Student: The target is a MarR family DNA-binding transcriptional regulator from Actinomycetota.

Target sequence: MTRANEAWESLMRAYAVLMKRFNAEDVWGDLTMREYDVLYQLSKCDSPLRMSELHRHVLLSQPALSRMVDRLTERNLVERHPDPGDRRGVRLSLTPAGRETQRAIGRPHARSVTRAFSTLTAEEIDQLAVITRKLAGNEEK

Starting binder: SDEDDADYFSQMLQQIMMLYMQLEDVEAELDHGDDDDDDAEELAAEIEEIRQQISTYTNQFQQKVDQQPNPEIAEEARAKYDRLKDIFR

The two are predicted to dock like this:
Amino acid sequence: MTRANEAWESLMRAYAVLMKRFNAEDVWGDLTMREYDVLYQLSKCDSPLRMSELHRHVLLSQPALSRMVDRLTERNLVERHPDPGDRRGVRLSLTPAGRETQRAIGRPHARSVTRAFSTLTAEEIDQLAVITRKLAGNEEK
Amino acid sequence: SDEDDADYFSQMLQQIMMLYMQLEDVEAELDHGDDDDDDAEELAAEIEEIRQQISTYTNQFQQKVDQQPNPEIAEEARAKYDRLKDIFR
């Protein structure tokens, strides 16, 4: 097995372990971890997002995302807007309740991430962030 | 070659792990629903489909490991599978 294949396997295993751990933690309230991720991605945007744009940022199938948006809308955490340029398209944004919910879960979740990473040194955490950003192709800003 | 076989087993285990993560997501969605019958039936069907895929890939993996002539490669593949199962217990 090549070094690259070994690194890839280790990254995937670490991701699975961490996601299993976070999913089991008592920080999500009435949401699933994936529903929180939808709120989080919407919270990063100043204007309503197309469903297709949101889908690129979450690890969900299209049908799963659609179900999740429906439930979040029914709970008054997300709202839909018609897309003026596309009658079959929708744009999504957080309601005030959705933004408050995102913050209330986001703070304890951030502490959970900090605890999970406590086995790493600060230098190791910084190196990890640089390496994974290179792999994802994202700019550092 | 032995390196090709080890890569094949690793790729199969990666697919199985992805299916287990999908299963957890759908199970969590079902557990948090209000038992709206439309979503609950759809989610239950999706869970069954994912479980069948896990069974299929696991059987293929086990058959291929059983056919592996190099015992060190077979033992390593089995150990990786056991660790994968421990993550999702």

Tutor: All the structures and binding outcomes we discuss are computed, not measured.

Student: Round one makes E42Q and F88H in the binder. Does this variant bind less well than the starting design?

Tutor: Yes, far less well in the prediction, which finds no reliable binding position. Binder Glu42, in helix 2, forms a salt bridge with target Arg67 that neutral glutamine cannot keep. Binder Phe88, in helix 3, only grazes target Ala16 and Lys20. The lost charge is a plausible cause, but the substitutions aren't separated. The start remains the running best.

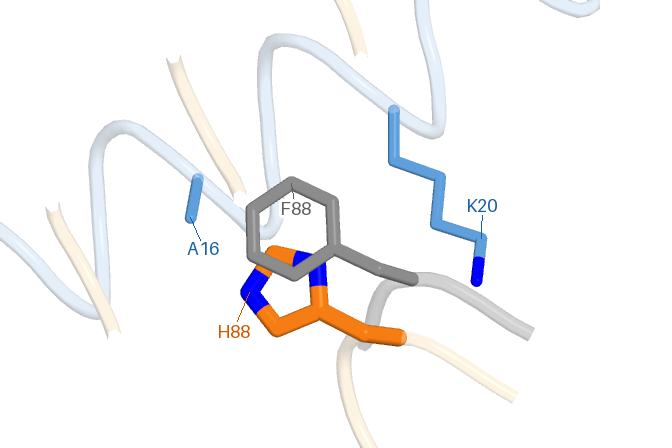
F88H near target Ala16 and Lys20, with the old side chain gray, the new one orange and target residues blue. Throughout, dashed lines are the polar contacts of just the one model drawn; only those that persist from model to model count as bonds in the text.

Student: Any binding benefit from S10M with M17L?

Tutor: No predicted benefit, no harm, so neither is kept. Both sit in binder helix 1. Position 10 trades light contact with target Met1 and Glu9 for packing against target Asn5. Leucine at 17 rests on target Met12 and Ala16, as methionine does. Binder Glu24 gains a hydrogen bond to target Asn23, while binder Leu43 loses its packing against target Arg67.

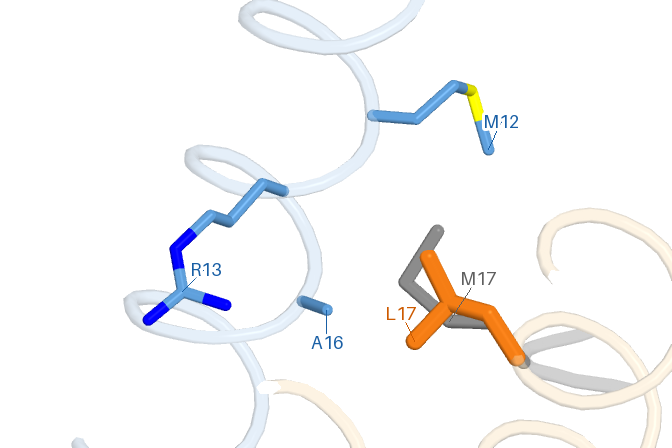
M17L with target Met12, Arg13 and Ala16.

Student: True or false: compared with the running best, E3K changes binding very little.

Tutor: True, as modelled, and it isn't adopted. Early in binder helix 1, glutamate and lysine both just brush target Met1, which probably explains why reversing the charge matters so little.

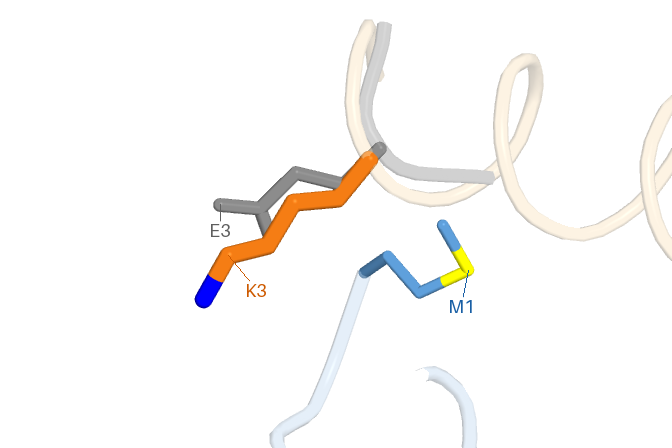
E3K beside target Met1.

Student: Would E29S strengthen the binder's grip?

Tutor: No, the predicted grip is much weaker, so glutamate stays. Binder Glu29, in helix 1, forms salt bridges with target Arg67 and Arg71 and lies against the latter. Serine is short and uncharged, so it presumably cannot hold those arginines, and the variant has no dependable placement.

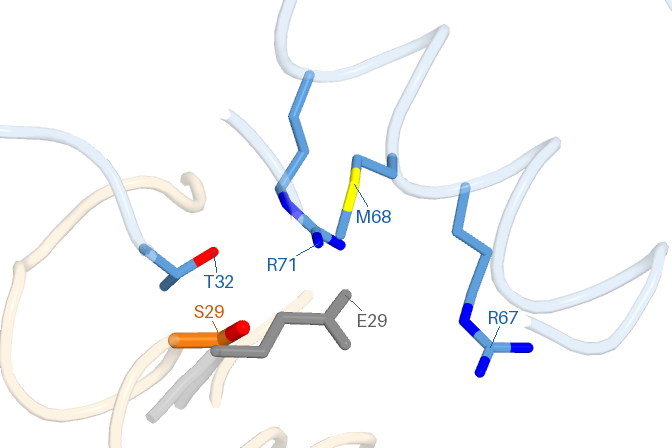
E29S with target Thr32, Arg67, Met68 and Arg71.

Student: Does the E3F variant bind less well than the running best?

Tutor: No, it is predicted to bind about as well. Like glutamate, phenylalanine hardly reaches target Met1, so the ring apparently finds nowhere to bury itself. Binder Leu43 again loses its packing against target Arg67. The running best is unchanged.

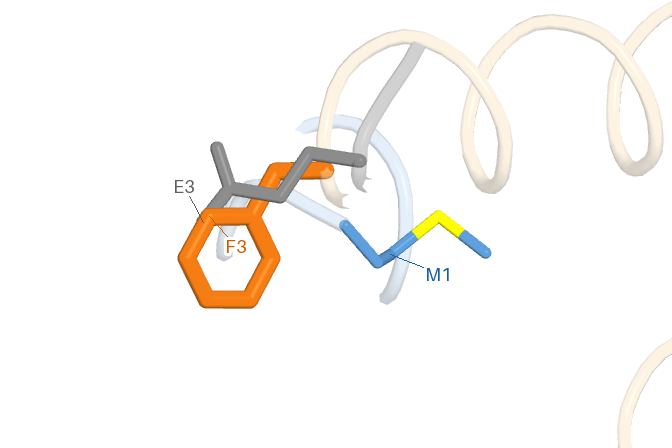
E3F beside target Met1.

Student: Any binding benefit from G33L?

Tutor: Yes, a predicted benefit. Binder Gly33, in the loop after helix 1, has no lasting contact with the target, whereas leucine lies against target Arg71. Arginine has a hydrocarbon stretch beneath its charged tip, and covering it may explain the gain. Binder Glu3 also picks up a hydrogen bond to the backbone of target Met1. G33L joins the running best.

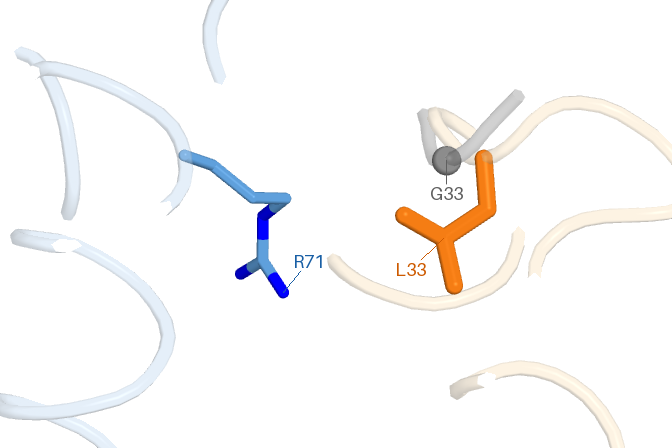
G33L beside target Arg71.

Student: True or false: on this new running best, E3K changes binding very little.

Tutor: True, by prediction. Lysine gives up that backbone hydrogen bond and only skims target Thr2. The salt bridge from binder Glu46 to target Arg67 also disappears, suggesting that neither link is essential. E3K is left out.

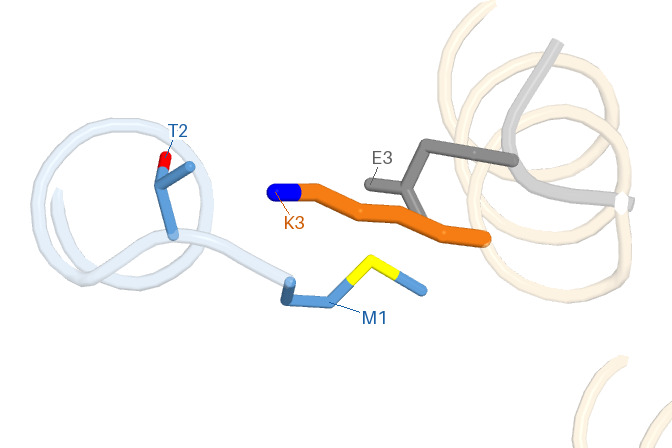
E3K with target Met1 and Thr2.

Student: Would E3R strengthen the grip?

Tutor: No, computed binding stays roughly where it is. Arginine also loses the bond to target Met1 and finds no regular partner. Binder position 3 seems indifferent to charge, and it remains glutamate.

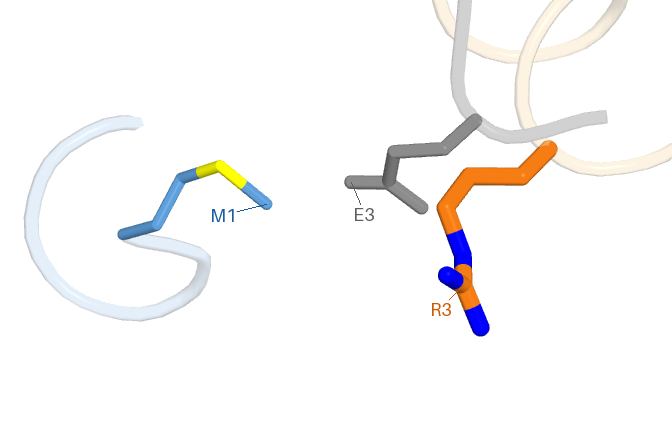
E3R with target Met1.

Student: Does the variant with K80R and F88A bind less well than the running best?

Tutor: Yes, less well in the prediction, so both are dropped. In binder helix 3, arginine at 80 preserves lysine's salt bridge to target Glu9 and adds contact with target Met1, while alanine at 88 only grazes target Lys20. Other contacts appear with target Trp8, Arg13 and Lys20. However, binder Glu24 loses its salt bridge to target Lys20, and binder Glu3 and Ser10 lose hydrogen bonds. Those losses may outweigh the gains, though neither substitution can be singled out.

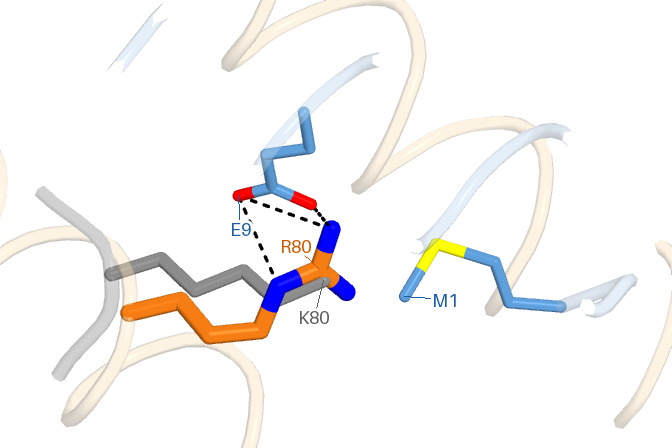
K80R with target Met1 and Glu9.

Student: Any binding benefit from L43D?

Tutor: None. It's a large predicted liability, with no convincing docked arrangement, so leucine stays. Binder Leu43, in helix 2, has only glancing contact with target Arg67, so its contacts don't explain the size of the effect. Aspartate might destabilize the helix or repel the binder's nearby acidic residues.

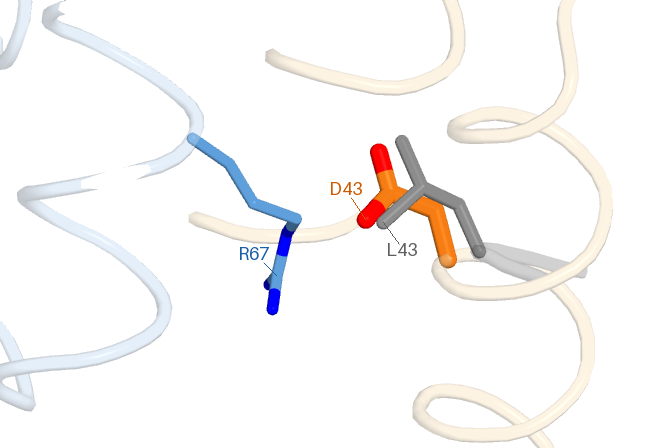
L43D near target Arg67.

Student: True or false: M17L with M21L changes binding very little.

Tutor: False; predicted binding improves, and both enter the running best. These helix 1 leucines keep the methionines' partners: target Met12 and Ala16 for position 17, and target Tyr15 and Ala16 for position 21. Being less flexible, leucine may settle onto this hydrophobic patch at less cost. Binder Glu24 gains a hydrogen bond to target Asn23, while binder Ser10 loses one to target Glu9. The neutral result for M17L with S10M hints that M21L matters, but no round isolates it.

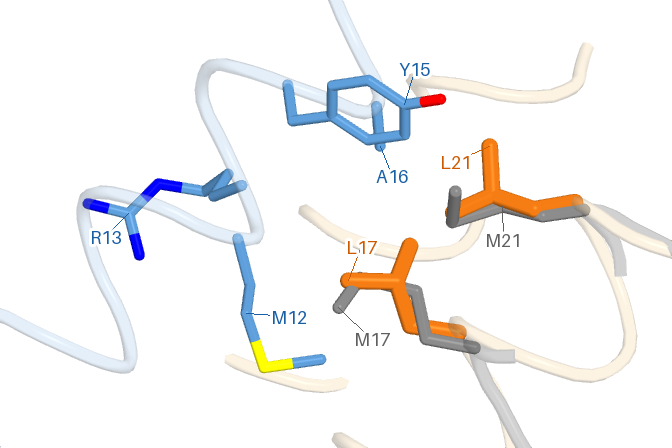
M17L and M21L with target Met12, Arg13, Tyr15 and Ala16.

Student: Would L21T, E29P and L33K together strengthen the grip?

Tutor: No, they greatly weaken the modelled grip and are discarded. The complex is too uncertain to show new contacts, but each substitution is suspect. Threonine offers target Tyr15 and Ala16 less hydrophobic surface. Proline removes the salt bridges to target Arg67 and Arg71 and may distort helix 1. Lysine puts a positive charge where leucine meets target Arg71.

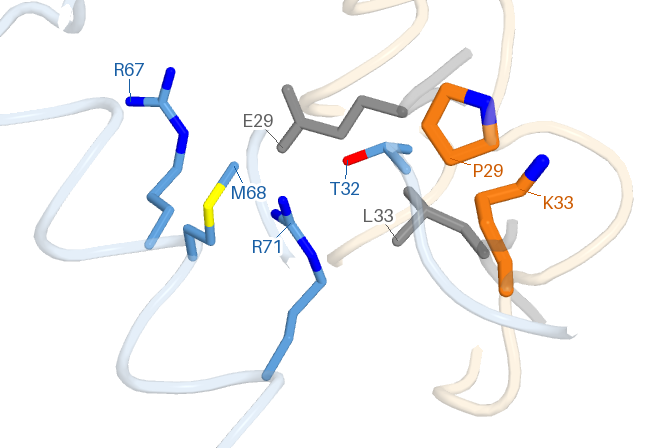
E29P and L33K with target Thr32, Arg67, Met68 and Arg71.

Student: Does the variant with Q14G, M18F and E29F bind less well than the running best?

Tutor: Yes, predicted binding is far poorer, with no trustworthy placement, and none is kept. All are in binder helix 1. Glycine removes the side chain that hydrogen bonds to target Trp8 and may loosen the helix. At 18, a rigid ring replaces a flexible chain resting on target Met12. At 29, phenylalanine offers bulk but no charge for the target's arginines. Any of these could contribute.

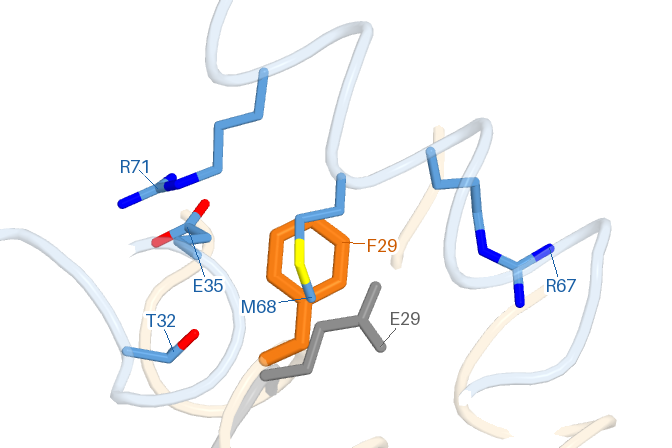
E29F with target Thr32, Glu35, Arg67, Met68 and Arg71.

Student: Any binding benefit from E24R with F88K?

Tutor: None. The pair is a severe predicted liability and is set aside. Binder Glu24, in helix 1, forms a salt bridge with target Lys20 and a hydrogen bond with target Asn23, and binder Phe88 also lies near that lysine. Making both positive could repel it, though no clear bound structure emerges to confirm this.

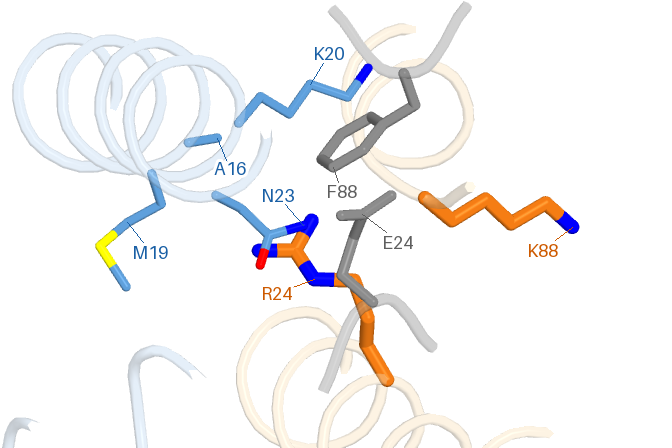
E24R and F88K with target Ala16, Met19, Lys20 and Asn23.

Student: True or false: E29K changes binding very little.

Tutor: False; computed binding deteriorates sharply, and the binder finds no settled position. Binder Glu29 pairs with target Arg67 and Arg71 and also rests against target Met68, whereas lysine would face those arginines with a like charge. Since neutral serine also fares very badly, losing the negative charge is probably damaging even without repulsion. Glutamate stays.

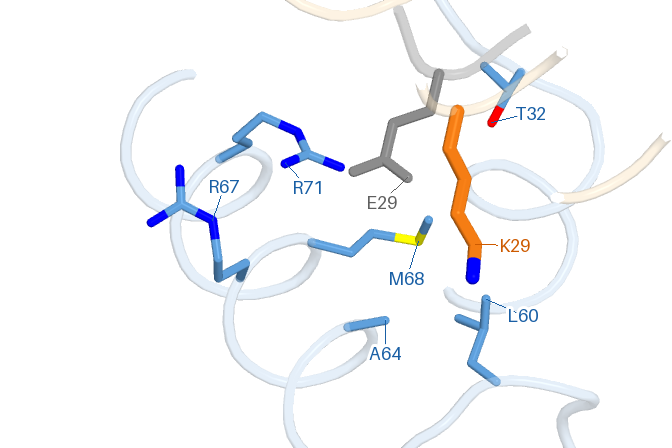
E29K with target Thr32, Leu60, Ala64, Arg67, Met68 and Arg71.

Student: Would K80I with I87V strengthen the grip?

Tutor: No, the expected grip is far weaker, so neither helix 3 substitution is kept. Isoleucine at 80 still touches target Glu9 but cannot form lysine's salt bridge. The smaller valine at 87 keeps target Ala16 and gains a backbone hydrogen bond to target Lys20, but loses target Val17. Binder Glu24 also loses its packing against target Lys20 and its bond to target Asn23. Lost charge pairing, thinner packing or both could be responsible.

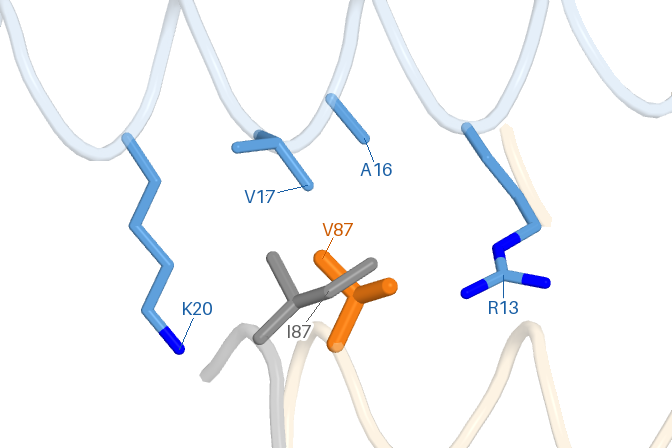
I87V with target Arg13, Ala16, Val17 and Lys20.

Student: Does the variant with Q14M, Q15S and A28I bind less well than the running best?

Tutor: No, it is predicted to bind better, and all three helix 1 substitutions are carried forward. Methionine at 14 exchanges a hydrogen bond to target Trp8 for packing against target Glu9 and Met12. Isoleucine at 28 sits against target Asn23 and Thr32, which alanine scarcely reaches. Position 15 has no persistent target contact either way. Binder Ser10 regains its bond to target Glu9, while binder Glu29 and His32 lose packing against target Met68 and Leu31, respectively. Fuller packing at 14 and 28 is a likely explanation, but the credit belongs to the set.

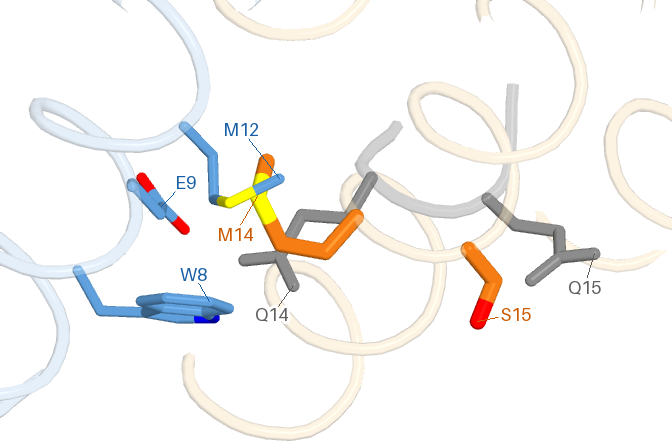
Q14M and Q15S with target Trp8, Glu9 and Met12.

Student: Which design is best overall?

Tutor: That one, carrying Q14M, Q15S, M17L, M21L, A28I and G33L. It is predicted to bind far better than the start, with a confidently modelled interface.

Final sequence: SDEDDADYFSQMLMSILMLYLQLEDVEIELDHLDDDDDDAEELAAEIEEIRQQISTYTNQFQQKVDQQPNPEIAEEARAKYDRLKDIFR

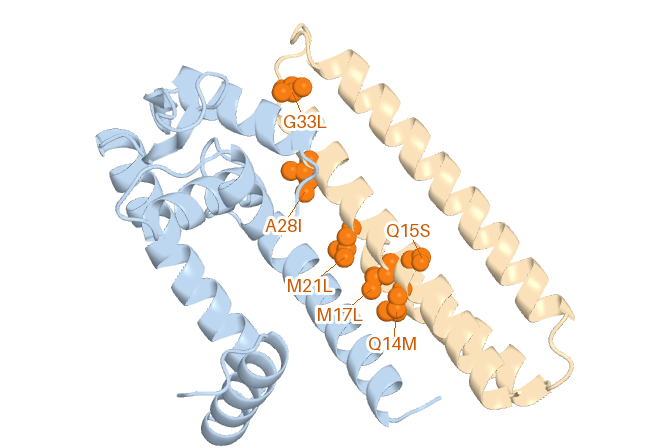
The whole final complex, with the target pale blue, the binder pale orange and side chains that differ from the start as orange spheres.

Student: So what does this target want from a binder?

Tutor: The predictions favor a hydrophobic strip flanked by complementary charges. Binder Met14, Leu17, Met18 and Leu21 cover the patch formed by target Met12, Tyr15 and Ala16, and binder Ile87 extends that cover to target Val17. Aliphatic side chains also suit binder position 28, against target Asn23 and Thr32, and position 33, against target Arg71. Only G33L shows its benefit as a lone substitution.

They also favor acidic side chains facing the target's basic ones, most clearly binder Glu29 at target Arg67 and Arg71. Binder Glu42 and Asp39 join that cluster, while binder Glu24 and Asp25 pair with target Lys20 and Arg34, respectively. Binder Lys80 supplies the positive partner for target Glu9.

The predictions argue against replacing binder Glu29 or putting aspartate at 43. With less certainty, because the substitutions come in groups, they disfavor positive charges near target Lys20, losing the charge at binder position 80, and shrinking the side chains at 21 or 87. Binder position 3 tolerates every replacement tried and gains from none.